User: The target is a DUF4404 domain-containing protein from Verrucomicrobiota.

Target sequence: MIEDRIQQIEARLKESARIPGPAREELLSLLAALKAEVGTLDRKHEEDARSIAGFVDASAHEATRAEKQPKLAEAALNGLTASVESFEASHPKLAEVVNQIAVRLSNMGL

Starting nanobody, numbered sequentially along the chain: DVQLVESGGGLVHPGGSLRLSCAASGRDSDIVAMGWFRQAPGKDREFVAAILTIVRSTYYADSVQGRFTISRDNDKNSVYLQMNSLKPEDTAVYYCAALTYFSWDTGTIEVAYWGRGTQVTVSS

A model of the two together, with the target as the first chain:
């Protein structure tokens, strides 16, 4: 389920003409890592994982749209940051992956 | 490019405290974490602490866990290392670092920029 949402984000990135090839490949690699980390989470974390996937989706959308909306991009990245706060101590690899995704998306979308 | 300038080093008695500061200037969009390393005489430079740039997770070497705290102030573009309960073994030159890769699980770290270092001496 959550993995399916990540796959949909991957598909949109593959089809986007607005992402330079090297940045696309790096984001796809990071999304694959995110999918793997989310897949190892206990079911008790399902709602939190849905929030992570939702904010990654929103951040990717704002980073790849033709007409940039800086306030929406900022809000999406802030939401992504907040979504991993409960995982920082217990799931350091997940936090690392989300941080890298956020860095790359921020570089693209402001 | 990024320039890093450390300050706050000095001489302190065992059990004392110091706060190191690292002022960063410039930009590099590939930086994913900031960190502190240290090098004692005759030894290799070793990892001390790191903080991720967007998600604010912190990581510490076992030898400093519970005694040192890394933090950052985005408004001042600065990173800090609060060092408490200092021991003679903490004596080293401390380097601020900007990282392009950081993996706690594997211990793999890629440093793009180093500061020039600040001396910390813990001695009676």

Model: The structures are computed rather than measured, so every effect on binding is a prediction.

User: What does the nanobody mutation pair Thr53Phe/Phe102Arg do?

Model: Computed binding goes down sharply. Originally, Thr53 in CDR2 grazes the target's Asn99 and Val103, and Phe102 in CDR3 grazes its Glu96 and Gln100. The variant cannot be placed reliably, so its contacts offer no explanation.

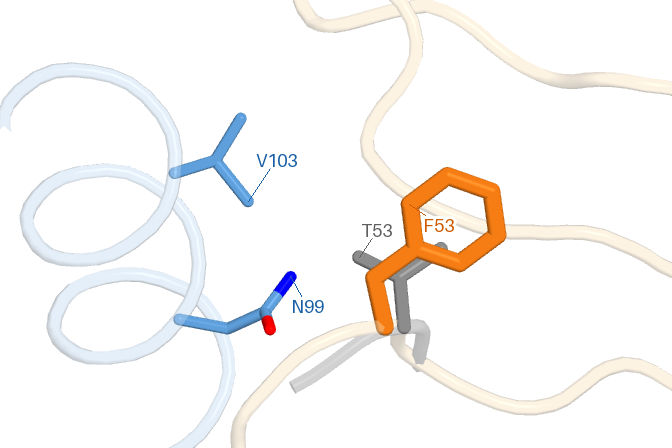
Thr53Phe near target Asn99 and Val103, with the old side chain gray, the new one orange and target residues blue. Throughout, dashed lines are the polar contacts of just the one model drawn; a bond that most other predictions lack is treated as absent in the text.

User: What about Ser103Ile/Asp105Ser in CDR3?

Model: The predicted effect is strongly negative. Both original residues lightly touch the target's Lys93 and Glu96. The pair removes a negative charge and adds a hydrophobic branch, but with no dependable bound arrangement, the cause stays open.

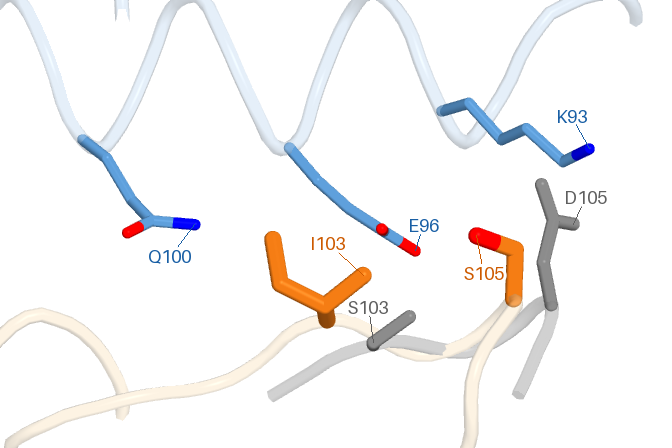
Ser103Ile/Asp105Ser beside target Lys93, Glu96 and Gln100.

User: And Asp30Glu/Val32Tyr in CDR1?

Model: The modelled interaction gets weaker. Val32 rests against target Val103 and makes a backbone hydrogen bond with Asn99, while Asp30 skims Arg104. Tyrosine may be too bulky for valine's place, though the variant's placement is too uncertain to tell.

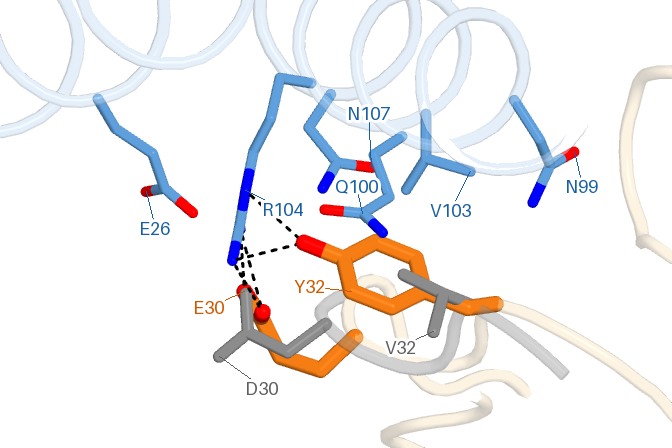
Asp30Glu/Val32Tyr with target Asn99, Val103, Arg104 and their neighbors.

User: How does Asp30Tyr/Asp105Trp fare?

Model: It is predicted to destabilize the complex greatly, and no trustworthy binding geometry emerges. Aromatic rings replace acids near the target's Arg104 and Lys93, so lost charge attraction is a possible cause.

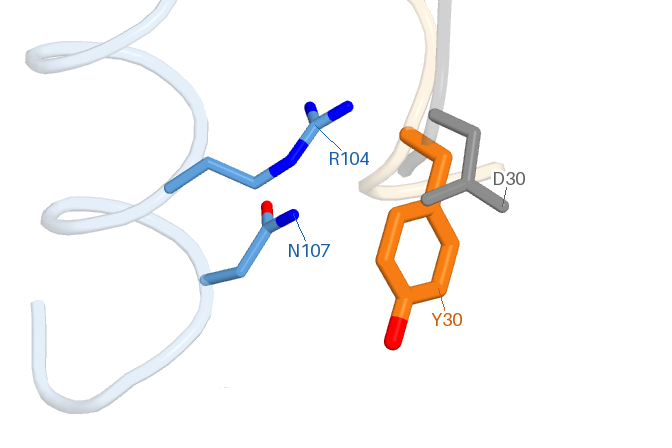
Asp30Tyr near target Arg104 and Asn107.

User: What happens with Ser103Tyr/Asp105Glu?

Model: The modelled interface deteriorates. Serine only brushed the target, whereas Tyr103 lies against its Gln100 and hydrogen-bonds to it. Glu105 stays peripheral, and binder Ile54 gains a backbone hydrogen bond with target Thr81. These gains don't explain the decline.

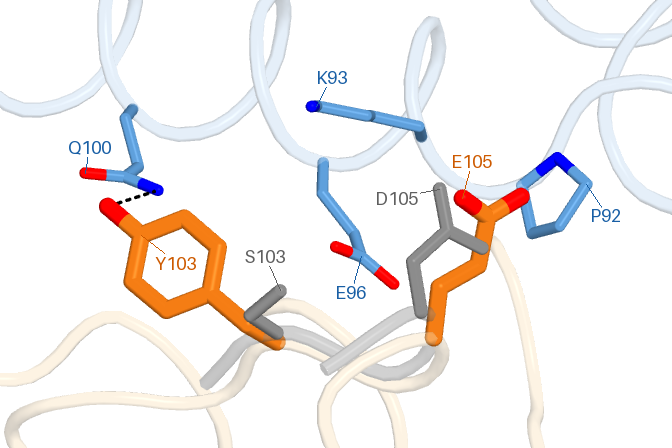
Ser103Tyr/Asp105Glu beside target Pro92, Lys93, Glu96 and Gln100.

User: And Leu52Trp/Val55Arg in CDR2?

Model: Computed binding falls a long way. Leu52 normally sits against the target's Glu96 and Asn99, while Val55 meets Val84, Glu88 and Asn99, with a backbone hydrogen bond to the last. Larger side chains may crowd this close fit, but the variant has no reliable placement to check.

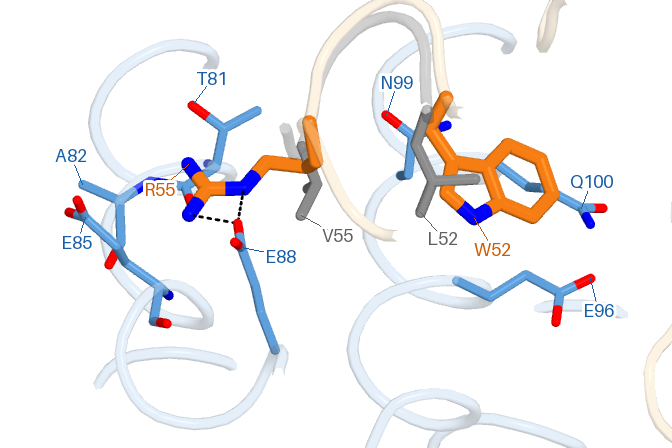
Leu52Trp/Val55Arg with target Thr81, Glu88, Glu96, Asn99 and nearby residues.

User: What comes of Ser57Arg/Tyr59Trp?

Model: The modelled interaction gets much weaker, so the starting nanobody remains the best design so far. Its Ser57 touches target Glu88, and Tyr59 leans on Pro92, hydrogen-bonding to that backbone. Arginine could in principle pair with Glu88, and tryptophan lacks tyrosine's hydroxyl, but the new contacts cannot be determined.

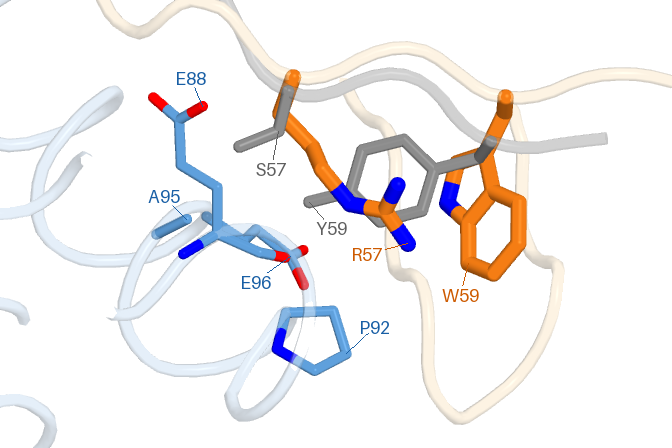
Ser57Arg/Tyr59Trp near target Glu88, Pro92, Ala95 and Glu96.

User: How about Val32Ile/Thr53Trp?

Model: The modelled interface improves, making this the best design so far. Ile32 keeps valine's contacts with the target's Val103 and Asn99, and Trp53 makes a backbone hydrogen bond with Asn99, which threonine only grazed. Binder Ser29 and Ile54 gain backbone hydrogen bonds with target Arg104 and Thr81 respectively, and Val55 now meets Thr81. The loops may sit more snugly, though neither mutation can be credited alone.

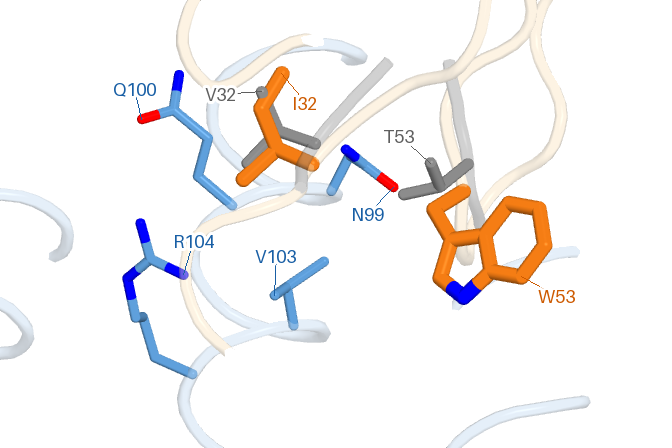
Val32Ile/Thr53Trp beside target Asn99, Gln100, Val103 and Arg104.

User: On that design, what does Phe102Tyr/Asp105Lys do?

Model: The predicted effect is negative, and large. Tyr102 presses more closely on target Glu96 than phenylalanine did, but Lys105 loses aspartate's light contact with Pro92 and Lys93, perhaps through repulsion between the lysines. Binder Ser29 also loses its bond with Arg104.

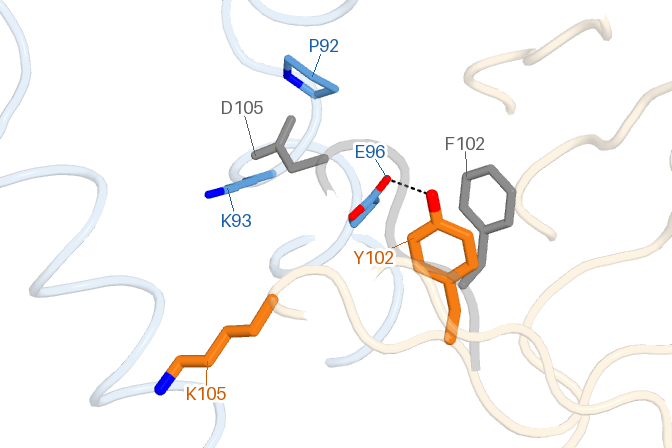
Phe102Tyr/Asp105Lys near target Pro92, Lys93 and Glu96.

User: And Ile32Asn/Phe102Arg?

Model: Computed binding goes down. Asn32 preserves isoleucine's contacts, though a polar amide probably suits target Val103 less. Arg102 loses phenylalanine's faint contact with Glu96. Binder Tyr101 gains a backbone hydrogen bond with Gln100, while Trp104 gives up its bond with Glu96 and meets the target's Leu30 and Ala33. Ser29 also stops resting against Asn107.

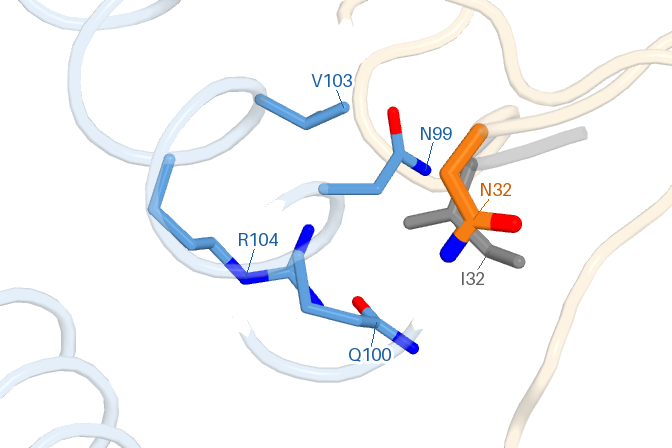
Ile32Asn beside target Asn99, Gln100, Val103 and Arg104.

User: What about Ser57Thr/Asp105Glu?

Model: This pair is predicted to stabilize the complex, and joins Val32Ile/Thr53Trp in the best design so far. Thr57 touches and hydrogen-bonds to target Glu88, as serine did in the preceding design. Glu105 brushes Lys93 but no longer Pro92. Both mutations preserve the original chemistry, and the contacts don't account for the gain.

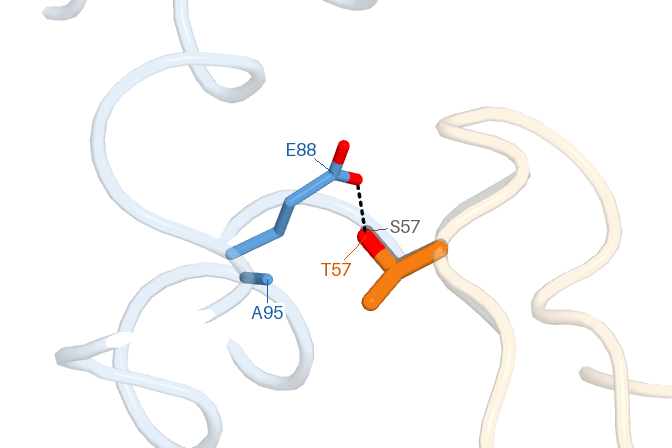
Ser57Thr near target Glu88 and Ala95.

User: From there, how does Tyr59His/Trp104Met do?

Model: The modelled interaction gets weaker. His59 loses tyrosine's light contacts with the target's Pro92, Ala95 and Glu96. Met104 retains the backbone hydrogen bond with Glu96 but not tryptophan's contact with Pro92. Aromatic rings often stack well on proline, so uncovering it may be the cost.

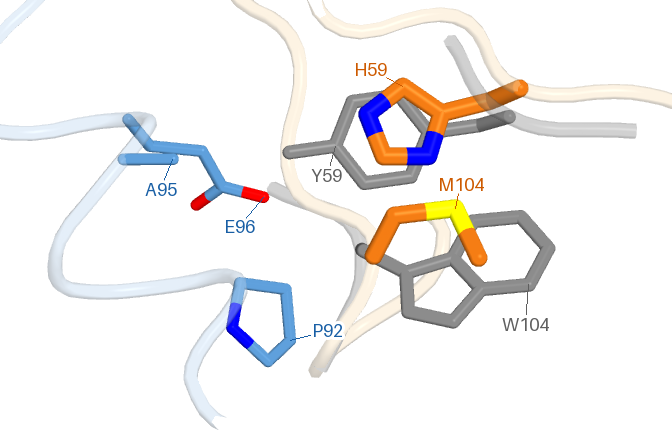
Tyr59His/Trp104Met beside target Pro92, Ala95 and Glu96.

User: And Trp53Gln/Ser103Tyr?

Model: The modelled interface deteriorates severely. Gln53 keeps the backbone hydrogen bond with target Asn99 and adds contact with Val103. Tyr103 lies against Glu96, which serine only skimmed, and touches and hydrogen-bonds to Gln100. However, binder Trp104 comes off Pro92, a loss that may outweigh these additions.

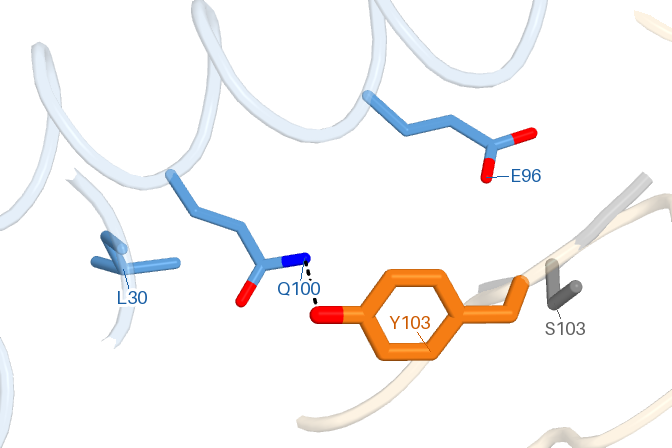
Ser103Tyr with target Leu30, Glu96 and Gln100.

User: What does Ile32Asn/Thr57Val do?

Model: Computed binding drops steeply. Asn32 again keeps isoleucine's contacts. Val57 touches the target's Glu88 and Ala95 but has no hydroxyl for threonine's hydrogen bond. Binder Asp30 gains a salt bridge with Arg104, and Glu105 settles against Pro92. Plausibly these cannot offset a polar group beside target Val103 and a nonpolar one beside Glu88.

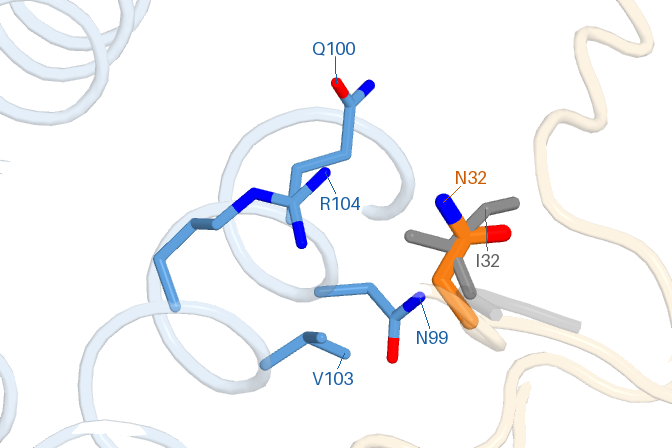
Ile32Asn near target Asn99, Gln100, Val103 and Arg104.

User: How about Ser29Gly/Tyr59Gly?

Model: The predicted effect is heavily negative. Gly29 keeps serine's backbone hydrogen bonds with target Arg104 and Asn107, but Gly59 loses tyrosine's light contacts around Pro92. Binder Leu52 leaves Glu96 as Trp104 moves against it, and Asp30 forms a salt bridge with Arg104. The glycines may make the loops too flexible.

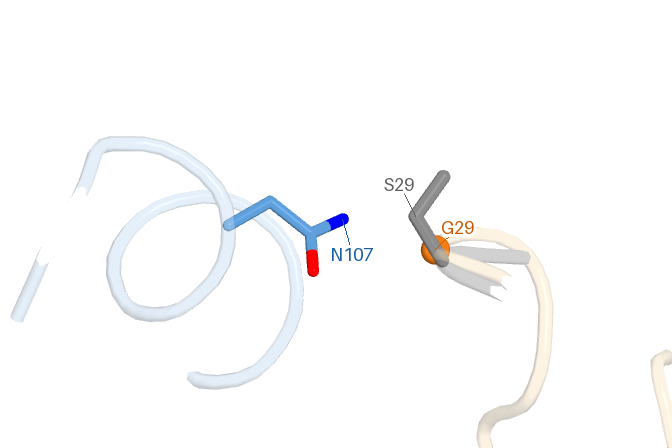
Ser29Gly beside target Asn107.

User: And Ile31His/Phe102Trp?

Model: It is predicted to destabilize the complex substantially. His31 grazes target Val103 just as isoleucine did, and Trp102 sits closer against Glu96 than phenylalanine. Binder Ser29 loses its backbone hydrogen bond with Arg104, which may contribute.

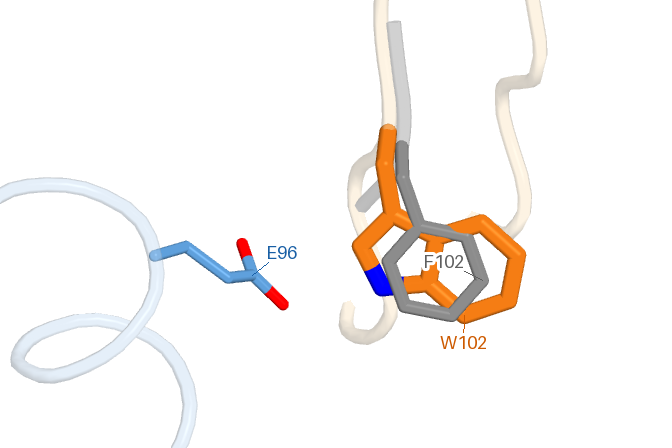
Phe102Trp beside target Glu96.

User: Which design is best overall?

Model: The one carrying Val32Ile/Thr53Trp/Ser57Thr/Asp105Glu. Its computed binding is far stronger than the starting nanobody's, with moderate confidence in the modelled interface.

Final sequence: DVQLVESGGGLVHPGGSLRLSCAASGRDSDIIAMGWFRQAPGKDREFVAAILWIVRTTYYADSVQGRFTISRDNDKNSVYLQMNSLKPEDTAVYYCAALTYFSWETGTIEVAYWGRGTQVTVSS

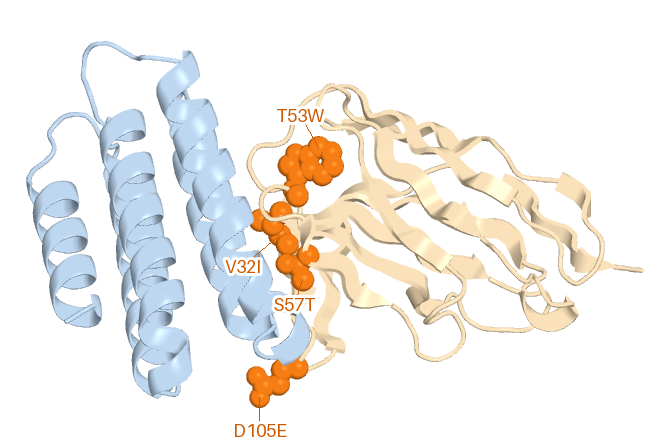
The whole final complex, with the target pale blue, the binder pale orange and side chains that differ from the start as orange spheres.

User: What does this target want from a binder?

Model: The predictions favor a close fit to its helical surface around Asn99, which makes backbone hydrogen bonds with binder positions 32, 53, 54 and 55. Hydrophobic side chains line this area: Ile32 and Ile54 against target Val103, Leu52 against Glu96 and Asn99, and Val55 against Thr81, Val84 and Val98. Tryptophan at 53 belongs to the favored combination, though its ring's role is unclear.

Around that center, the predictions favor a small hydroxyl-bearing residue at 57 for target Glu88, Trp104 against Pro92, and an acid at 105 near Lys93. They also favor keeping Tyr59, Phe102 and Ser29, whose backbone bonds reach the target's Arg104 and Asn107.

Since the mutations come in pairs, the warnings are tentative. The predictions argue against bulky replacements at binder positions 52 and 55, asparagine or tyrosine at 32, arginine or valine at 57, and lysine at 105. Larger residues at 102 and 103 can add contacts, yet every variant carrying one has weaker computed binding.